# Mutating a minibinder against ferrous iron transport protein A

The target is ferrous iron transport protein A from a Bacillota bacterium.

Target sequence: MGKEKSPPPAPLTCWPAGSWGTVVDLAAEDDAQLAKLLALGIIPGVRLRILRRSPCWIIQIGFTRLALDETLARTILLLPDHPPGVSAFDRDG

Starting binder: PSEYDEYIDEKAEEVVAFLEEGREPSEEVRELMEELAEEQFRDEFGGDIENYEIAEVNERYPGENIYGVSVVFRNKNDPNDIREFRVYVVRSQ

Folding the sequences together gives this model.
Amino acid sequence: MGKEKSPPPAPLTCWPAGSWGTVVDLAAEDDAQLAKLLALGIIPGVRLRILRRSPCWIIQIGFTRLALDETLARTILLLPDHPPGVSAFDRDG
Amino acid sequence: PSEYDEYIDEKAEEVVAFLEEGREPSEEVRELMEELAEEQFRDEFGGDIENYEIAEVNERYPGENIYGVSVVFRNKNDPNDIREFRVYVVRSQ
Repeated sequence: MGKEKSPPPAPLTCWPAGSWGTVVDLAAEDDAQLAKLLALGIIPGVRLRILRRSPCWIIQIGFTRLALDETLARTILLLPDHPPGVSAFDRDG
Repeated sequence: PSEYDEYIDEKAEEVVAFLEEGREPSEEVRELMEELAEEQFRDEFGGDIENYEIAEVNERYPGENIYGVSVVFRNKNDPNDIREFRVYVVRSQ
């Protein structure tokens, strides 16, 4: 009876504020961007929460909060870190 | 939307200016970073924050175009009970 569909991975910039996500990949454009992400502990497997989207992204990883510009925020690919909240029957509205 | 959310929005504009201009962080950027650390303390430990005071605010530069602070809270009645929160602002360029 149907299959559950998870959203595909997408840049941090595509998720609403309040979202939790797990980093699955980094789409850095060059080694300098990658080095910045790694220096901040932003690596695959890390769980984060998006606190704010605009005019800059504020995210939280553990006891650290980060303010990122859009360019860096787009390089961080996330999967949602929450299960589907309702069945198809509950969402018929 | 709380007064706190409006305050964070106001400070976020200073973060954008810092990210775009490449100059030293303004007092407003530093204030935002401290507020984010205090907010996280309240999220994790609630009203217990009244038993703590800010003992240190240390600047950190963990990589190129990364500005950070570490905010150390210390229990007023137990100098060995400390809680540290970190906040970073990261420029893509």

Every structure and binding effect described here is a computer prediction, not a measurement.

## 1. V90L

Binder V90, in strand 3, lies against target K36, L40, L68 and L72 and forms backbone hydrogen bonding with A67. Lengthening it to leucine leaves predicted binding essentially unchanged, and the starting design remains the reference. Leucine keeps the backbone pairing and trades K36 for L66, so this leucine-rich patch seems to accept a slightly larger aliphatic group.

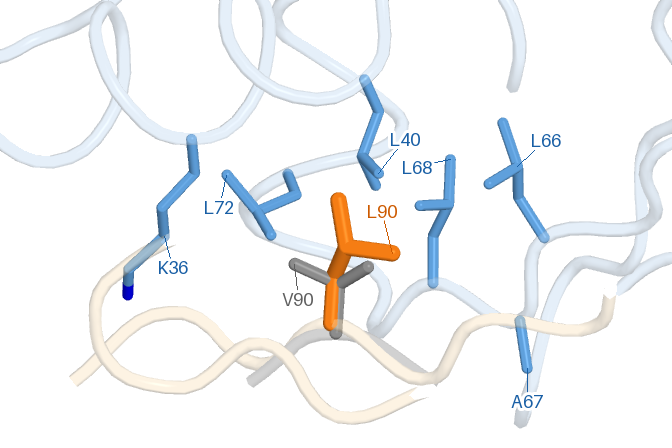
V90L, with the old side chain in gray, the new one in orange, and target K36, L40, L66, A67, L68 and L72 in blue. In every panel, a dashed line is a polar contact in that particular model; a bond that most other predictions lack is treated as absent in the text.

## 2. Q93S

The binder's last residue, Q93, only grazes target K36. Serine is predicted to be harmless here. It brushes K36 and D69, probably too lightly to matter.

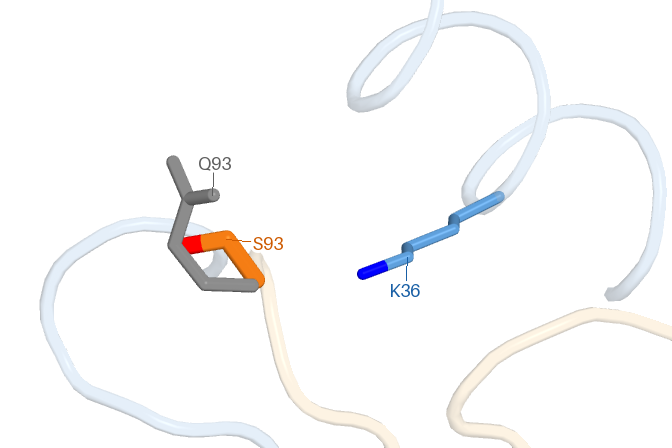
Q93S near target K36.

## 3. R86N

In strand 3, binder R86 pairs through its backbone with target F63 and R65 and rests against T64. With asparagine, predicted binding is about the same. All these contacts persist, suggesting that the backbone matters more than the positive charge.

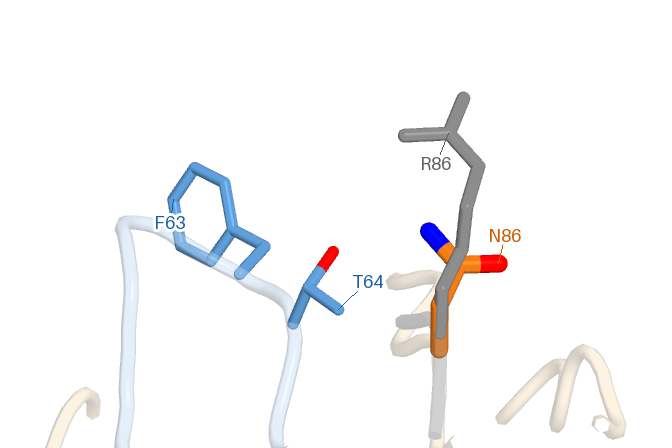
R86N beside target F63 and T64.

## 4. F85W

Binder F85, also in strand 3, leans on target F63. The tryptophan mutant underperforms in silico. It still meets F63, and binder E13 gains contact with target P55. However, binder E39 loses its salt bridge to target R65, and binder Q40 loses target Q60 and G62. The larger ring may nudge the binder out of its previous fit.

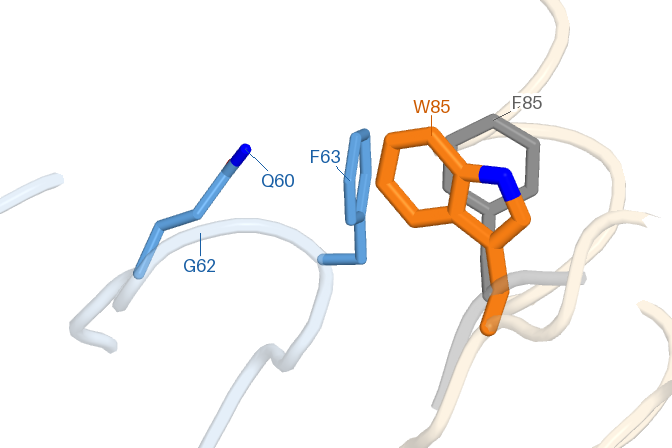
F85W with target Q60, G62 and F63.

## 5. F85I

The same binder phenylalanine, next to target F63, now becomes isoleucine. This mutation is computed to be unfavorable. Contact with F63 survives, so the contacts alone do not explain the drop. With tryptophan also falling short, the site may prefer phenylalanine's particular size and flat shape.

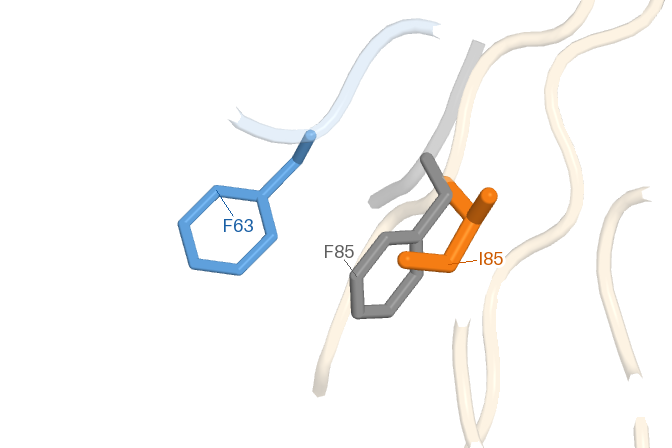
F85I against target F63.

## 6. V16I+V90H

Binder V16, in helix 1, has no lasting contact with the target, whereas V90 sits among target K36, L40, L68 and L72. The double mutant is expected to be a weaker binder and cannot be placed reliably on the target. A polar histidine ring among leucines is a plausible cause, but this pair cannot separate the two mutations.

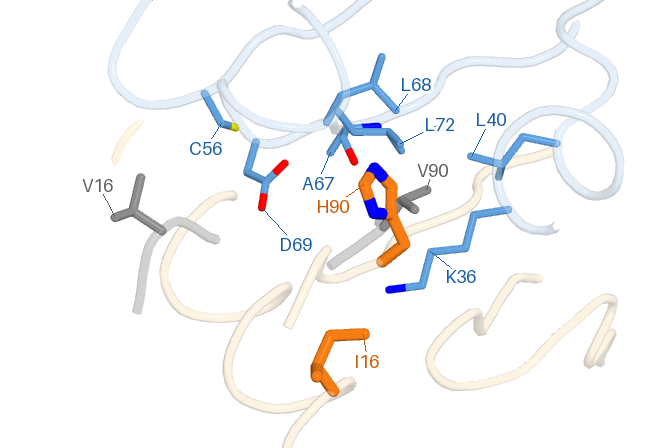
V16I+V90H with target K36, L40, C56, A67, L68, D69 and L72.

## 7. V15Y+V90H

Histidine again replaces binder V90 at the target's leucine patch, now alongside tyrosine at V15, a helix 1 position without persistent target contact. Predicted binding is sharply reduced, and the binding mode is uncertain. Suspicion falls on the shared histidine, though the bulky tyrosine may also disturb the binder's fold.

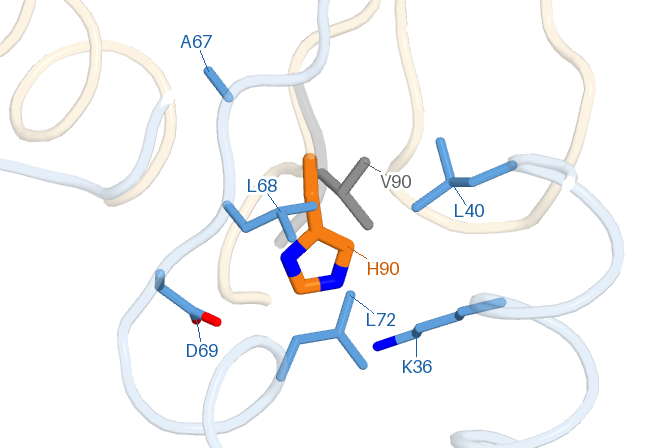
V90H near target K36, L40, A67, L68, D69 and L72.

## 8. V16I

Binder V16, which does not consistently reach the target, is now mutated alone. The change is predicted to be harmless. Isoleucine makes no regular contact either, and the salt bridge from binder E39 to target R65 disappears at no evident cost. This points to V90H as the likely problem in mutant 6.

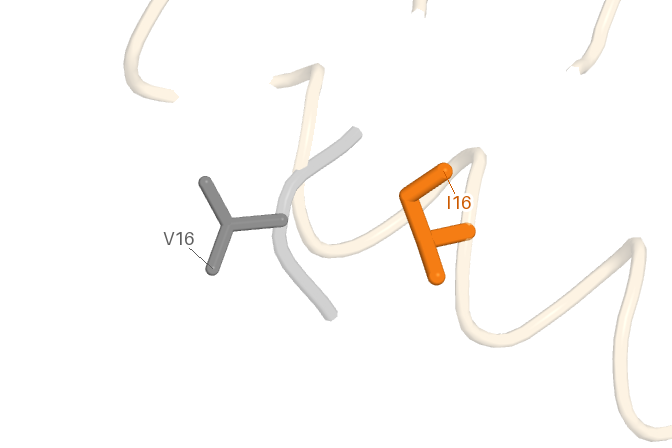
V16I, with the old binder overlaid on the new pose and no target residue near enough to draw.

## 9. V15T+N65P

Binder V15 has no regular partner on the target, and the binder's loop residue N65 just brushes target K36. Together, these mutations are computed to be strongly unfavorable, and no dependable complex emerges. Proline could distort the loop leading into strand 2, or threonine could destabilize helix 1. Neither is tested alone.

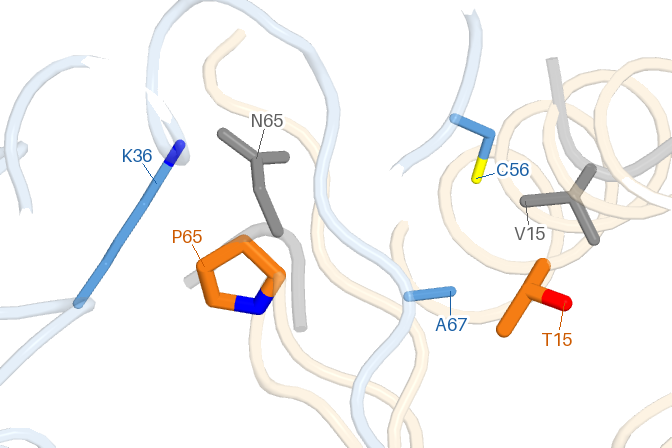
V15T+N65P with target K36, C56 and A67.

## 10. V90R

Arginine replaces binder V90 where it meets target K36, L40, L68 and L72. The mutant is expected to be a much weaker binder, and its position on the target is unresolved. Burying a long, charged side chain among leucines, close to a lysine, is probably costly.

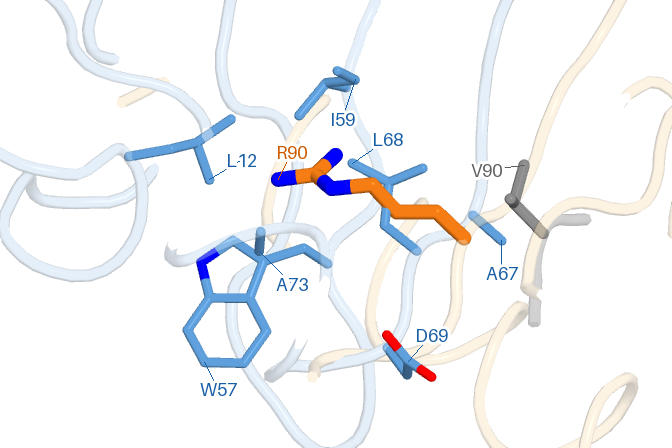
V90R overlaid on the earlier design's pose, with target L12, W57, I59, A67, L68, D69 and A73.

## 11. I66K

From strand 2, binder I66 presses against target K36 and L40. Lysine here is predicted to be very harmful, leaving no trustworthy docked structure. It likely removes hydrophobic cover from L40 while bringing a positive charge up to K36.

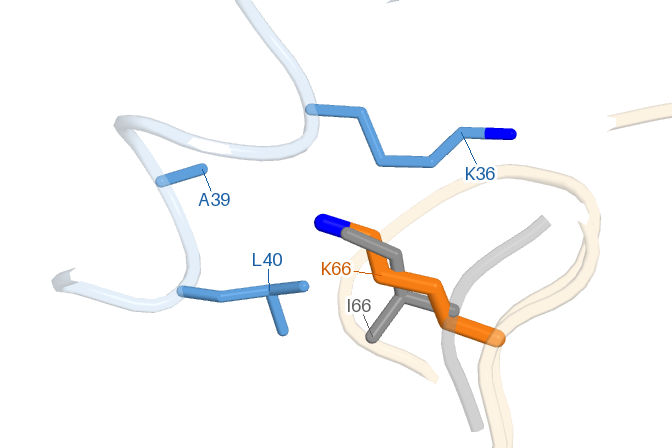
I66K facing target K36, A39 and L40.

## 12. V89P

Binder V89 contacts target A67 and lies between Y88 and V90, both of which pair with the target's backbone. With proline, predicted binding is reduced and the pose becomes unreliable. Proline lacks an amide hydrogen and restricts the backbone, so it may deform strand 3.

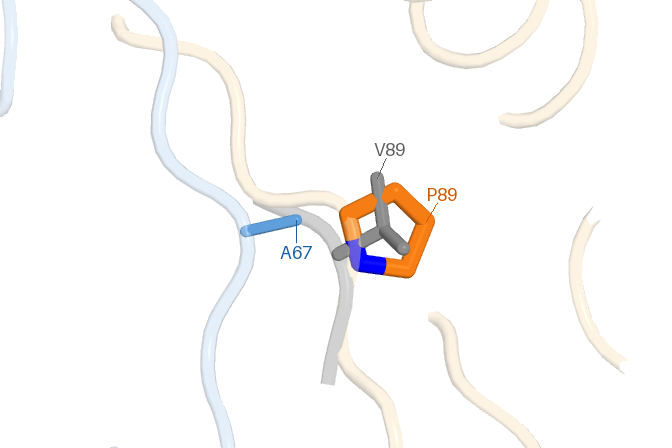
V89P next to target A67.

## 13. E13K

Binder E13, in helix 1, does not normally engage the target. Reversing its charge has a neutral computed effect, so the starting design is still the reference. The lysine reaches target P55, while binder I8 and V16 pick up target R52 and C56, respectively. Extra contacts need not improve a prediction.

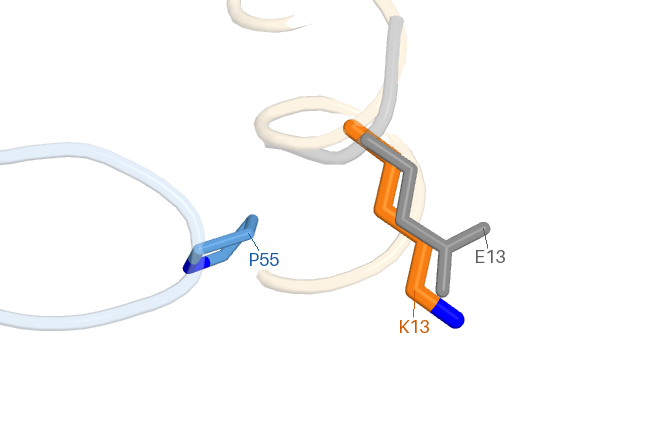
E13K beside target P55.

## 14. L36Y

In helix 2, binder L36 touches target I58 and makes a backbone hydrogen bond with R65. The tyrosine mutant outperforms the reference in silico by a wide margin and becomes the new reference.

Tyrosine lies against target R65 and no longer meets I58. An aromatic face suits arginine's flat, charged end, which may account for the gain. Binder E39 loses its salt bridge to R65, and binder Q40 loses target Q60 and G62. The same losses accompanied F85W, so they appear not to decide the outcome by themselves.

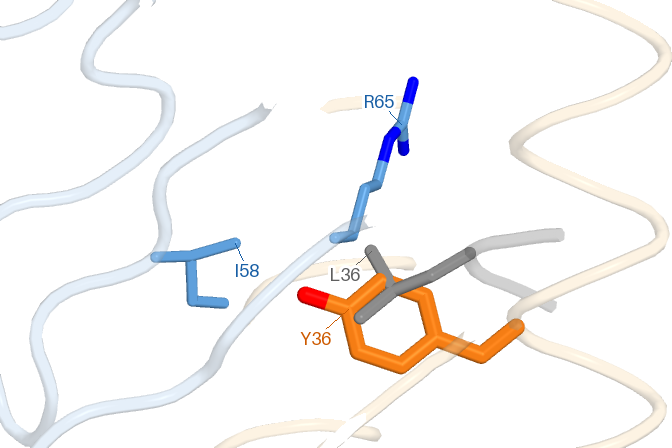
L36Y with target I58 and R65.

## 15. D9E

In the L36Y reference, binder D9 of helix 1 makes only glancing contact with target R52 and P55. Glutamate is computed to be unfavorable. Yet it lies against R52 and forms a salt bridge with it, and binder V90 regains contact with target K36. These contacts do not explain the result; perhaps the longer charged side chain is awkward to accommodate.

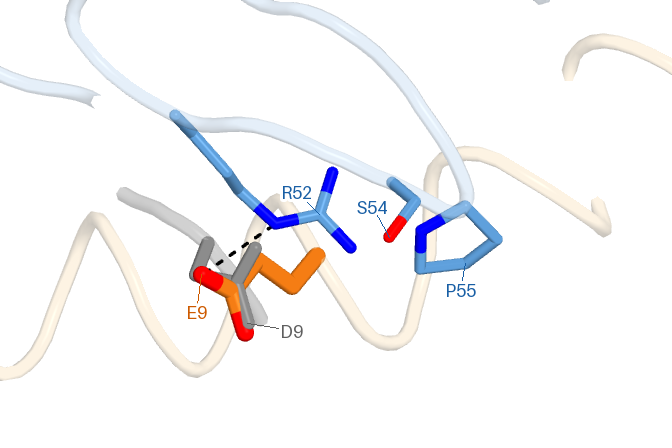
D9E near target R52, S54 and P55.

## 16. Y88R

Binder Y88, in strand 3, covers target L40, T64 and L66 while its backbone pairs with R65 and A67. Predicted binding is greatly reduced with arginine, and no clear binding mode remains. The aromatic ring probably shields this largely nonpolar surface in a way a flexible, charged side chain cannot.

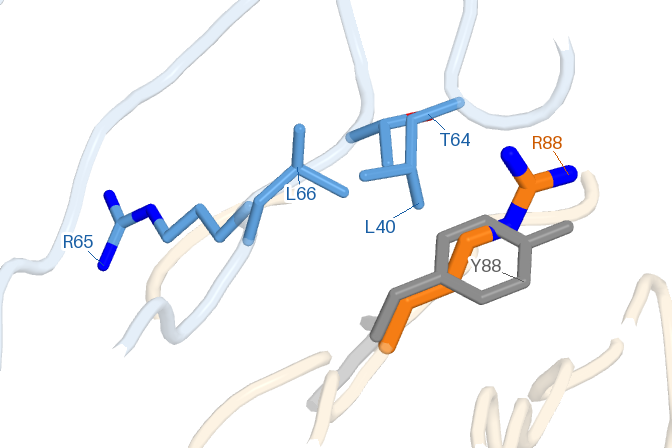
Y88R with target L40, T64, R65 and L66.

## 17. V90Y

In the current reference, binder V90 nestles among target L40, L68 and L72, with its backbone bonded to A67. The tyrosine mutant underperforms badly in silico and yields no credible pose. Taken with the leucine, histidine and arginine mutants, this suggests a pocket for modest aliphatic groups, with little tolerance for rings or charge.

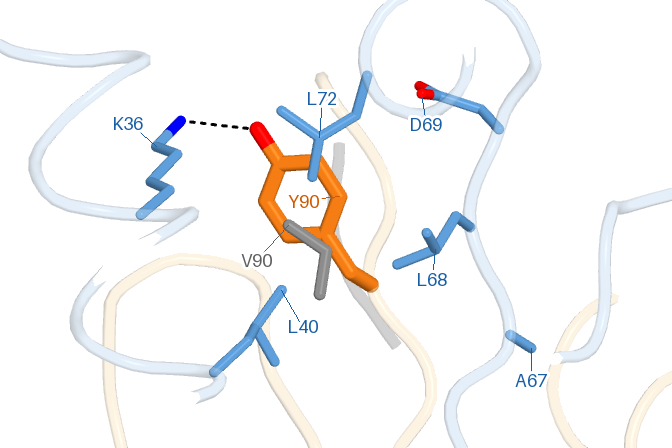
V90Y among target K36, L40, A67, L68, D69 and L72.

## 18. D9A

Binder D9, at the fringe of target R52 and P55, is shortened to alanine. This mutant is expected to be a stronger binder, and the reference now carries D9A+L36Y. Alanine sits against target R52 and C56. A small, uncharged, helix-friendly residue may let helix 1 settle closer, which would also fit the poor showing of glutamate.

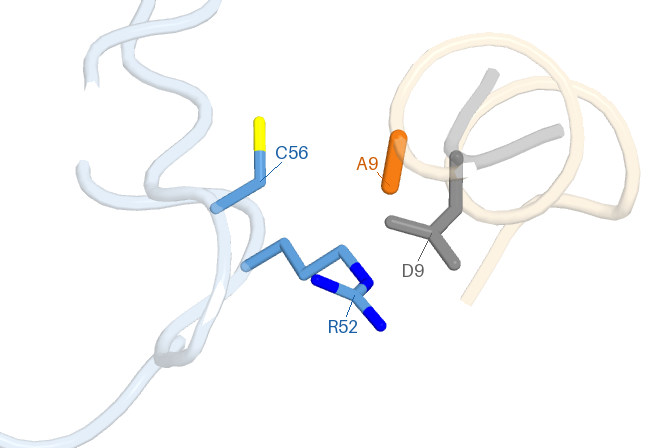
D9A with target R52 and C56, the old binder overlaid on the new pose.

## 19. Q40F+V89I

Binder Q40, in helix 2, contacts target F63 and R65 and hydrogen-bonds to the F63 backbone. Binder V89 now only skims target A67. Predicted binding is improved by the pair, and both mutations are kept.

Phenylalanine gives up the hydrogen bond but spreads across target Q60, F63, T64 and R65. Isoleucine still only skims A67, and binder E64 gains a backbone hydrogen bond with target K36. The broader aromatic contact is an appealing explanation, but neither mutation is isolated, so the credit stays with the pair.

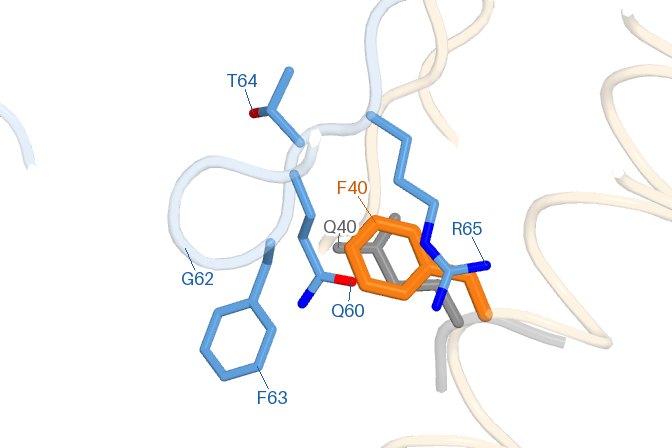
Q40F with target Q60, G62, F63, T64 and R65.

## The resulting design

The best design overall is D9A+L36Y+Q40F+V89I. It is expected to be a much stronger binder than the starting design, and its interface is modelled with confidence.

Final binder: PSEYDEYIAEKAEEVVAFLEEGREPSEEVRELMEEYAEEFFRDEFGGDIENYEIAEVNERYPGENIYGVSVVFRNKNDPNDIREFRVYIVRSQ

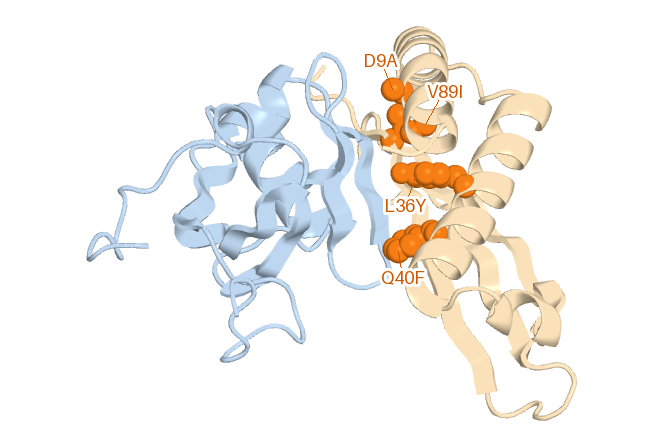
The final complex, with the target in pale blue, the binder in pale orange and the side chains that differ from the start as orange spheres.

## What the predictions favor

The predictions favor an intact binder strand 3, with positions 86, 88 and 90 pairing along the backbone of target F63, R65 and A67. Beside it, the hydrophobic surface formed by target L40, L66, L68 and L72 is best served by binder isoleucine at 66, tyrosine at 88, and valine or leucine at 90.

Around target F63 and R65, aromatic binder residues are favored: tyrosine at 36, phenylalanine at 85 and, with the caveat that it arrived together with V89I, phenylalanine at 40. Near target R52 and C56, alanine at binder position 9 does better than either acidic residue. Binder positions 13, 16, 86 and 93 tolerate the single mutations tried.

The predictions argue against positive charge at binder positions 66, 88 and 90, polar rings at 90, proline at 89, and tryptophan or isoleucine at 85. They also caution against judging a mutation by its salt bridges: the largest computed gain comes with the loss of one, while D9E adds one and fares worse.